Target, a capsid cement protein of bacterial origin (possibly a single domain of it): MITAPPQLQANGNIYPSRFVMVDPSDNAKCIQATANAKVIGVSQVGTNYPPITDSSITVAGYAAIDGQNVELHTLGQVCHVEAGDVFAAGDYLKSDGDGKAIKIATTGTTLQRYGAQALEAATAAGQKIRCYIMPGSERPAIA

Starting antibody Fv, with each chain numbered sequentially: VH: EVQLVQSGAEVKKPGESLKISCKGSGYDFTEYWIGWVRQMPGKGLEWMGIIEPEVDQIRYSPSFQGQVTISADKSISTAYLQWSSLKASDTAMYYCARVSASSRMYKFWGQGTLVTVSS VL: DIQMTQSPSSLSASVGDRVTITCRASQSIKKYLNWYQQKPGKAPKLLIYAADYLDSGVPSRFSGSGSGTDFTLTISSLQPEDFATYYCQQRKGYTSTFGQGTKVEVK

The two are predicted to dock like this:
């Protein structure tokens, strides 16, 4: 059985289709994930905009703006995640510094904290690709 | 590669105006904020203010409110720090830094702009 | 406005020493605290965010601790490249304040 994480408020703005983590500064909040973070899910595609104080403002949709509850795709769900680099279908995906998906390292000594497995290839950064959300960790093979 | 490139060193006289720049590259400029930090010769870091370029929201340190103007032109991925009338006490190194909108990490820094104000 | 007080203002240490630097906030900032290293003529470098999260690429000899008002940066075994000035920064909310800095010098 898969349970959803607690409802958390965004600290700052969160773009759609990004890895999200609990805010390490305030466990009542969440943020767009940092590099190699322990993620809790992927932000949904949203149409949220910054608070409307000027009708001339045209901005990309956010999944959440500062203080809003964040809606997440969580463990066991299939969703779209924004690629931060190229990768192949089947690759395990971790967060880069912006919450975008990149392939985990296959060498080195750093524990790799993935949030998803790619269901299709990404051929360039910025593509939204299907993934299966499965947070976990893996130590790279010794080279 | 994420880079912040600041405009070159300036030598000015008291009373002159100045606008220095910080150009971001290698990332989506509108996704991040830009912070400005002063460091007087031989002194520590002083937080001056921050701008969210996407919506042109600016916050100043109380010590710098009304003393400088922070702005950005997102069409050219550039933030600015501006004085209408320089004082000798404005002599310092000025850094810009890219600030993560969510984690508020000041991770990527410009090389600094040295401003010298003397008679 | 939240004041940040670092101590000591300077210290002398040898390679291999354990170095501890403290930072105190004038009010609770939970874990909204970053640590930076700065070498002469260079921009500051982020070491630690959220009081105790090591930034990627930062050596594991650096660690942070604390919550609320009292925070500590520790270098477990000082290396030659660690002689520098260290700053704490609070970022509770949208504004920020730096501590006055701690210079770590060769003994």

The site was mostly polar loop, including target residues Asn11 to Tyr15, Asp23 to Asp26, Thr34, Val59, Tyr62, Asp66 and Asp98, with Arg18, Ile31, Gln32 and Lys100 contributed by strands. Below, binder residues carry the prefix VH or VL, and unprefixed residues belong to the target.

In the starting model, CDR-H1 met Tyr15, Arg18 and Asp98, CDR-H2 reached Asn13 and Val59, and CDR-H3 touched Asn11 and Ile31. CDR-L1 and CDR-L2 lay along Pro24 to Asp26, while CDR-L3 contacted Asp66. Each variant was built on the best design so far, called the baseline. All structures and binding outcomes were predictions from modelled interfaces, and none was measured.

## Variant 1: VH p.Tyr32Phe

Against the starting design, VH p.Tyr32Phe held the advantage in predicted binding. In CDR-H1, VH Tyr32 had packed on Asp98 and hydrogen-bonded to it. Phenylalanine kept the packing without the hydroxyl, and VH Arg98 now formed a salt bridge with Asp98. Hydrogen bonds also appeared from VH Glu52 to Tyr62 and from VH Ser102 to the Gln32 backbone. Removing the hydroxyl may have freed the carboxylate for a charged partner. This variant became the baseline.

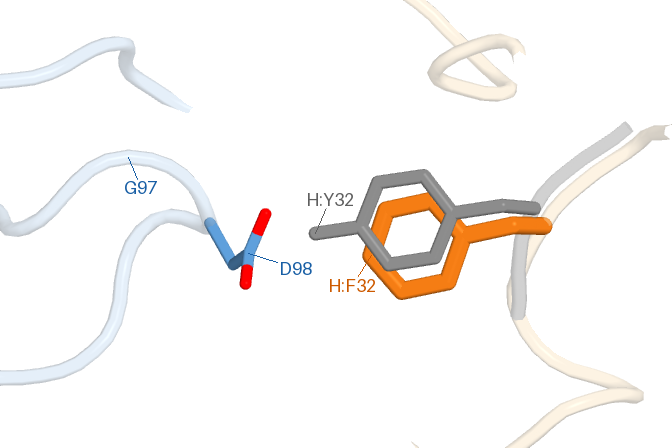
VH p.Tyr32Phe beside target Gly97 and Asp98, with the old side chain in gray, the new one in orange and target residues in blue. Each close-up shows one of several predicted models, with close polar atoms joined by dashes; the text counts only contacts that most of the models share.

## Variant 2: VH p.Arg98His

VH p.Arg98His underperformed the baseline by a wide margin in the prediction. Histidine at this CDR-H3 position made no lasting target contact, so the salt bridge to Asp98 disappeared. Shorter than arginine and mostly uncharged, it probably could supply neither the reach nor the charge. VL Tyr32 also lost its hydrogen bond to Asp26, and a new salt bridge from VH Arg104 to Asp66 did not compensate. The change was dropped.

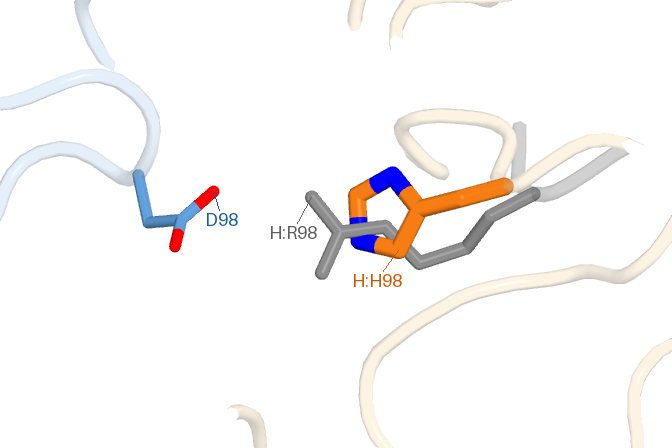
VH p.Arg98His with target Asp98.

## Variant 3: VH p.Arg104Pro / VL p.Tyr32Pro

Predicted binding strength for VH p.Arg104Pro / VL p.Tyr32Pro was far lower than for the baseline. VH Arg104 in CDR-H3 had hydrogen-bonded to Asn11. VL Tyr32 in CDR-L1 had bonded to Asn11 and Asp26 and packed on Ser25 and Asp26. The variant could not be placed reliably on the target, so no new contacts could be read. Proline lacks these polar groups and restricts the backbone, but the damage could not be assigned to either change alone. Neither was kept.

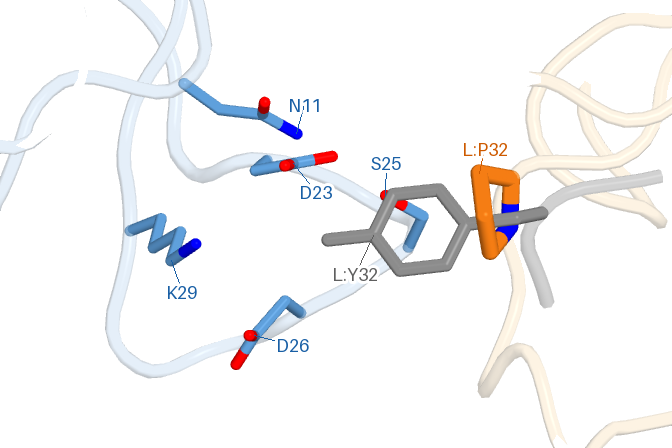
VL p.Tyr32Pro with target Asn11, Asp23, Ser25, Asp26 and Lys29.

## Variant 4: VH p.Arg104Gln

The VH p.Arg104Gln change enhanced predicted affinity for the target. Glutamine gave up the hydrogen bond to Asn11 and found no steady partner of its own. Elsewhere, VL Tyr94 gained packing on Gly12 and a hydrogen bond to its backbone. The benefit was therefore probably indirect, with a smaller, neutral side chain perhaps letting CDR-L3 settle against this loop. The variant became the baseline.

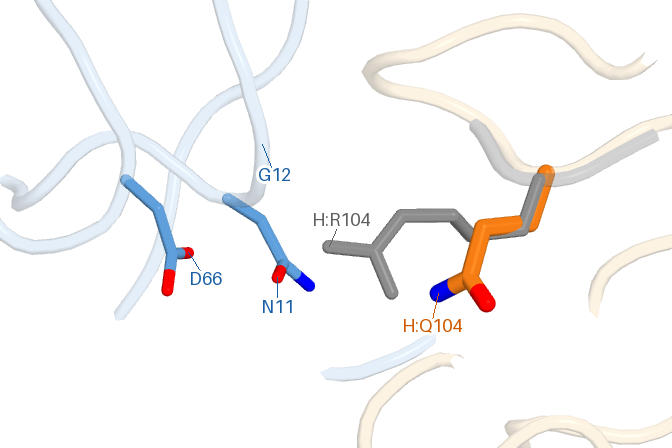
VH p.Arg104Gln with target Asn11, Gly12 and Asp66.

## Variant 5: VH p.Thr30Ala

Computed against the baseline, VH p.Thr30Ala was essentially flat for binding. This CDR-H1 position only grazed Tyr15, whether it held threonine or alanine. The hydroxyl and methyl groups that were removed apparently did little at the interface. The baseline kept threonine.

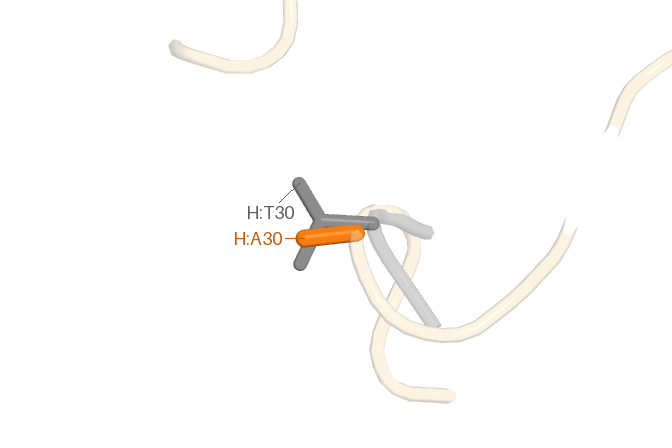
VH p.Thr30Ala, with no target residue close enough to be drawn.

## Variant 6: VH p.Ala101Val / p.Ser102Tyr

Against VH p.Ala101Val / p.Ser102Tyr, the baseline held a large advantage in predicted binding. In CDR-H3, VH Ala101 had lightly brushed Asn11, Gly12 and Asn13. VH Ser102 had packed on Ile31 and hydrogen-bonded to the backbones of Asn11 and Gln32. With both side chains enlarged, no dependable binding arrangement emerged. Crowding so near the target backbone was a plausible cause, although the two changes were not separated. Both were discarded.

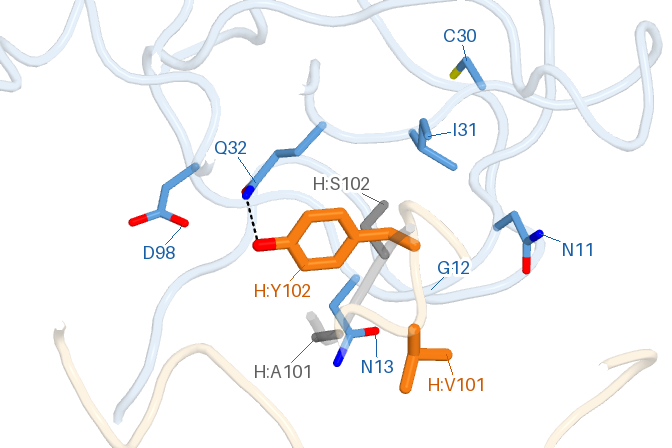
VH p.Ala101Val / p.Ser102Tyr with target Asn11 to Asn13, Cys30 to Gln32, and Asp98.

## Variant 7: VH p.Phe32Tyr

VH p.Phe32Tyr was predicted to underperform the baseline. The restored hydroxyl hydrogen-bonded to Asp98 again, and the salt bridge from VH Arg98 was lost. VH Glu31 also came close to Asp98, bringing like charges together. This mirrored variant 1 and supported the inference that the hydroxyl competed with a more useful interaction. Phenylalanine stayed.

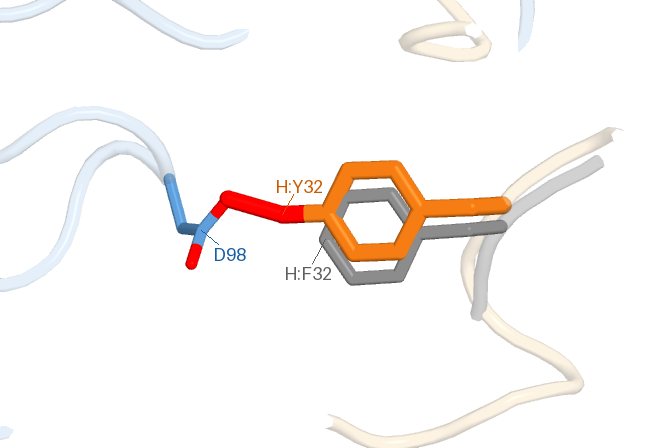
VH p.Phe32Tyr with target Asp98.

## Variant 8: VH p.Glu31Gln / VL p.Tyr49Thr

Modelled binding for VH p.Glu31Gln / VL p.Tyr49Thr was much weaker than for the baseline. In CDR-H1, VH Gln31 still packed on Tyr15, but the salt bridge with Arg18 became a hydrogen bond. The framework residue VL Tyr49 had packed on Thr34 and hydrogen-bonded to it, whereas the shorter threonine held no contact. VL Tyr32 also lost its bond to Asp26, while VH Glu54 gained packing on Ala60. The lost charge, the lost ring or both could have been responsible. Neither change was retained.

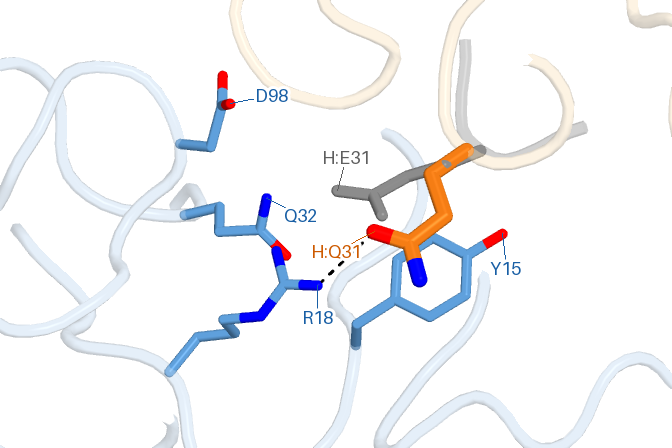
VH p.Glu31Gln with target Tyr15, Arg18, Gln32 and Asp98.

## Variant 9: VH p.Glu52Asp

The VH p.Glu52Asp change reduced predicted affinity. Glutamate at this CDR-H2 position had hydrogen-bonded to Asn13, while aspartate made only glancing contact with Asn13 and Tyr62. The charge was the same and the side chain one methylene shorter, which suggested that reach was what mattered. The baseline stood.

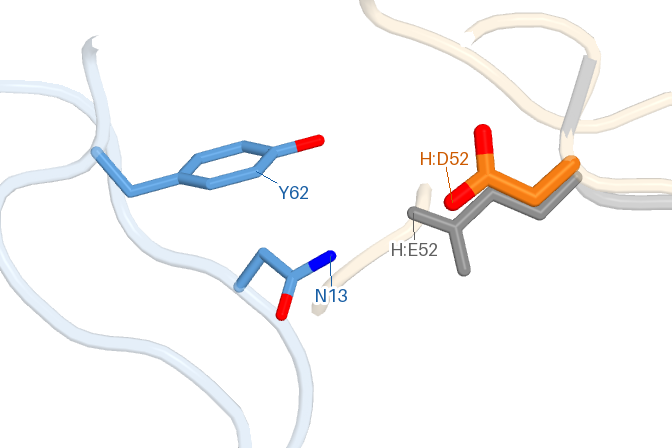
VH p.Glu52Asp with target Asn13 and Tyr62.

## Variant 10: VH p.Ser102Pro

For VH p.Ser102Pro, the computed outcome was strongly negative for binding. Proline packed on Ile31 and Thr34 but could not reproduce the serine's hydrogen bonds to the backbones of Asn11 and Gln32. The antibody shifted on the target: VL Tyr49 left Thr34, VL Tyr94 lost its packing on Gly12, and VH Glu31 approached the like-charged Asp98. VL Tyr32 did gain a bond to Asp23. Together with variant 6, this suggested that a small hydrogen-bond donor here helped anchor CDR-H3. Serine was kept.

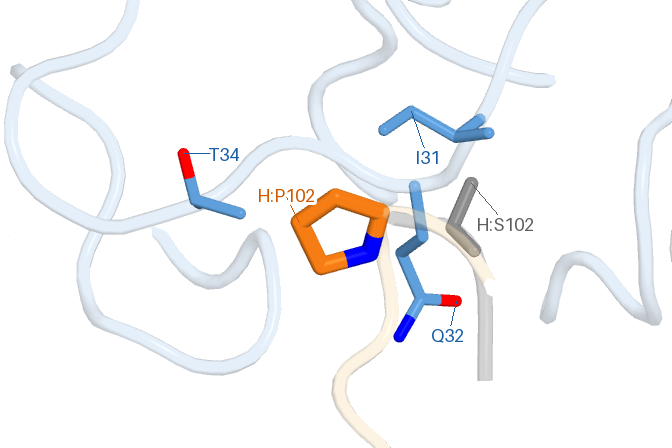
VH p.Ser102Pro with target Ile31, Gln32 and Thr34, the old binder laid onto the new pose.

## Variant 11: VL p.Tyr32Ile

Between VL p.Tyr32Ile and the baseline, predicted binding heavily favored the baseline. Isoleucine retained only the packing on Ser25, losing the hydrogen bonds to Asn11 and Asp26 and the packing on Asp26, and the binder moved. This polar patch seemed to suit a broad ring with a hydroxyl, which neither isoleucine nor the earlier proline offered. The change was dropped.

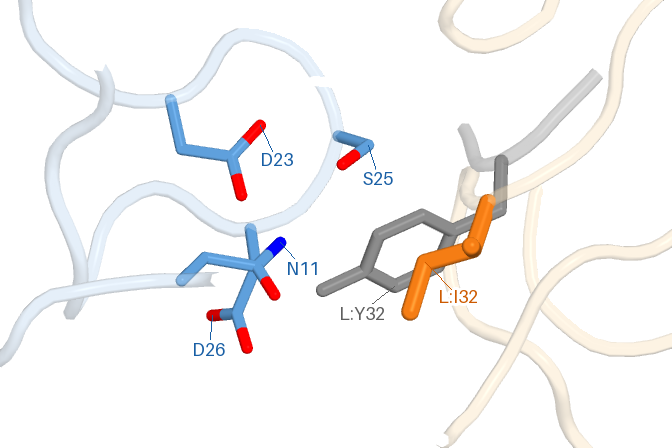
VL p.Tyr32Ile with target Asn11, Asp23, Ser25 and Asp26.

## Variant 12: VL p.Tyr94His

VL p.Tyr94His roughly matched the baseline in predicted binding. Tyrosine at this CDR-L3 position had hydrogen-bonded to Asn11, Asp66 and the Gly12 backbone, and packed on Gly12 and Asp66. Histidine kept the bond to Asp66 and packed on Asn11 and Asp66, while VH Ala101 gained a backbone-to-backbone hydrogen bond with Asn13. A smaller polar ring apparently sufficed, perhaps helped by that new bond. With no clear gain, tyrosine remained.

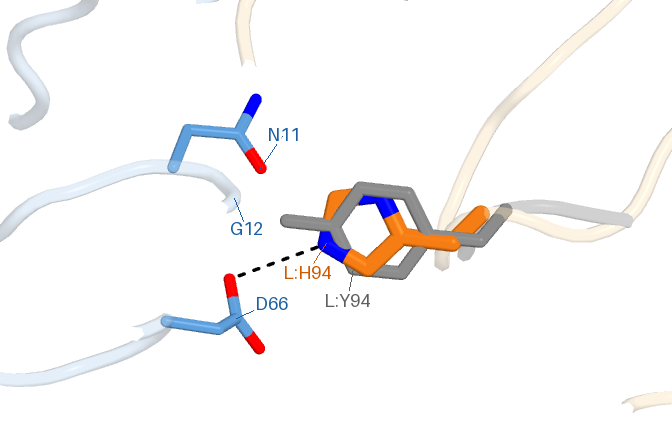
VL p.Tyr94His with target Asn11, Gly12 and Asp66.

## Variant 13: VH p.Ser103Tyr / VL p.Lys31Thr

Predicted binding strength for VH p.Ser103Tyr / VL p.Lys31Thr fell far below the baseline. VH Ser103 in CDR-H3 had only skimmed Ile31 and Thr34. VL Lys31 in CDR-L1 had packed on Ser25 and hydrogen-bonded to it through its backbone. The variant yielded no trustworthy complex. Tyrosine might have been too large, or the branched threonine might have disturbed the CDR-L1 backbone, but the result could not distinguish these. Both changes were set aside.

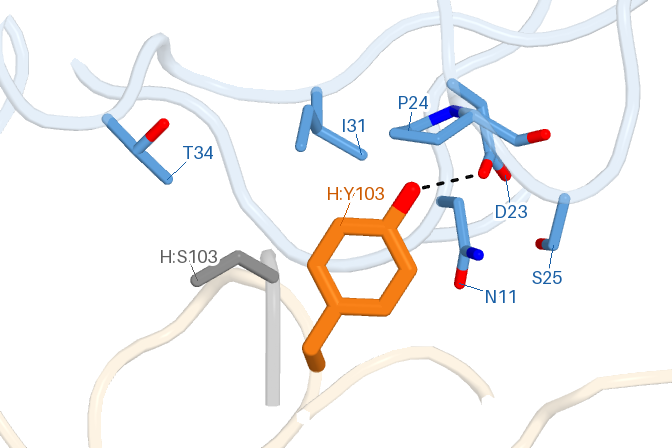
VH p.Ser103Tyr with target Asn11, Asp23 to Ser25, Ile31 and Thr34.

## Variant 14: VH p.Ala101Pro / p.Ser103Pro

The VH p.Ala101Pro / p.Ser103Pro changes enhanced predicted affinity. Both CDR-H3 positions had previously made only faint contact. VH Pro101 now packed on Asn13 and Tyr62 and formed a backbone-to-backbone hydrogen bond with Asn13, while VH Pro103 took over packing on Ile31 from VH Ser102. VH Glu31 gained a salt bridge with Lys100 and a backbone hydrogen bond to Tyr15, and VH Trp33 packed on Asn13.

These gains came despite the loss of the VH Glu52 bond to Asn13 and the VH Arg98 salt bridge with Asp98. The compact rings may have filled space and stiffened the loop around the serine, though neither proline was tested alone. The pair was carried into the new baseline.

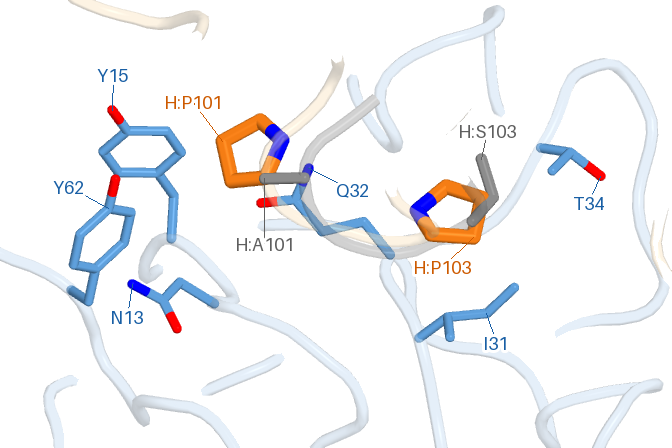
VH p.Ala101Pro / p.Ser103Pro with target Asn13, Tyr15, Ile31, Gln32, Thr34 and Tyr62.

## Variant 15: VH p.Glu31Tyr / VL p.Tyr94Arg

Computed against the baseline, VH p.Glu31Tyr / VL p.Tyr94Arg was sharply negative for binding. VH Tyr31 still packed on Tyr15 but lost the backbone bond to it and the salt bridges with Arg18 and Lys100. VL Tyr94 had been packing on and hydrogen-bonding to Asn13 and Asp66, whereas arginine found no stable partner, despite the nearby acid. Packing by VH Glu54 on Ala60 and VH Ser102 on Gln32 also went, although VL Tyr32 gained a bond to Asn11. Either change could have caused the decline, and neither was kept.

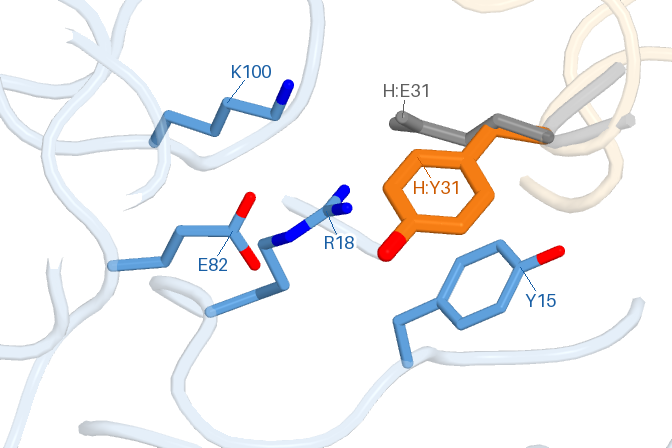
VH p.Glu31Tyr with target Tyr15, Arg18, Glu82 and Lys100.

## The resulting design

The best design was variant 14, carrying VH p.Tyr32Phe / p.Ala101Pro / p.Ser103Pro / p.Arg104Gln and an unchanged VL. Its interface was modelled with confidence, and it was predicted to bind far better than the starting design.

Its sequence: VH: EVQLVQSGAEVKKPGESLKISCKGSGYDFTEFWIGWVRQMPGKGLEWMGIIEPEVDQIRYSPSFQGQVTISADKSISTAYLQWSSLKASDTAMYYCARVSPSPQMYKFWGQGTLVTVSS VL: DIQMTQSPSSLSASVGDRVTITCRASQSIKKYLNWYQQKPGKAPKLLIYAADYLDSGVPSRFSGSGSGTDFTLTISSLQPEDFATYYCQQRKGYTSTFGQGTKVEVK

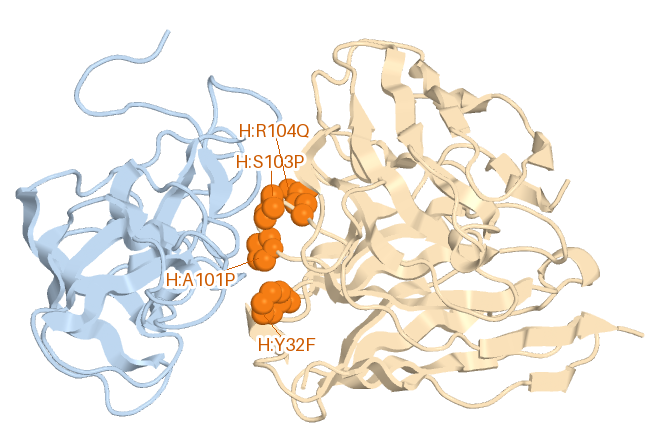
The whole final complex, with the target in pale blue, the binder in pale orange and the side chains that differ from the start as orange spheres.

## What the target wanted

The predictions favored a compact CDR-H3 against Asn11 to Asn13, Ile31 and Gln32. VH Ser102 bonded to the target backbone, prolines flanked it at VH 101 and 103, and glutamine was preferred to arginine at VH 104. Around this loop, they favored phenylalanine over tyrosine at VH 32 beside Asp98, and the reach of glutamate at VH 52, which finally bonded to Tyr62. Arginine was preferred to histidine at VH 98, although its salt bridge did not persist. An acid at VH 31 suited Arg18 and Lys100, but it was only ever replaced alongside another change.

In VL, the predictions favored Tyr32 against the target's Asp23 to Asp26 loop, supported by the contacts of VL Lys30 with Asp26 and VL Lys31 with Ser25. VL Tyr49 covered Thr34, and a polar ring at VL 94, tyrosine or histidine, suited Asp66. VH 30 tolerated alanine.

The predictions argued against proline at VH 102, against replacing VL Tyr32 with an aliphatic residue, and against shortening VH Glu52. Less certainly, since the evidence came from paired changes, they also argued against bulky aromatics at VH 102 or 103 and against removing the charge at VH 31.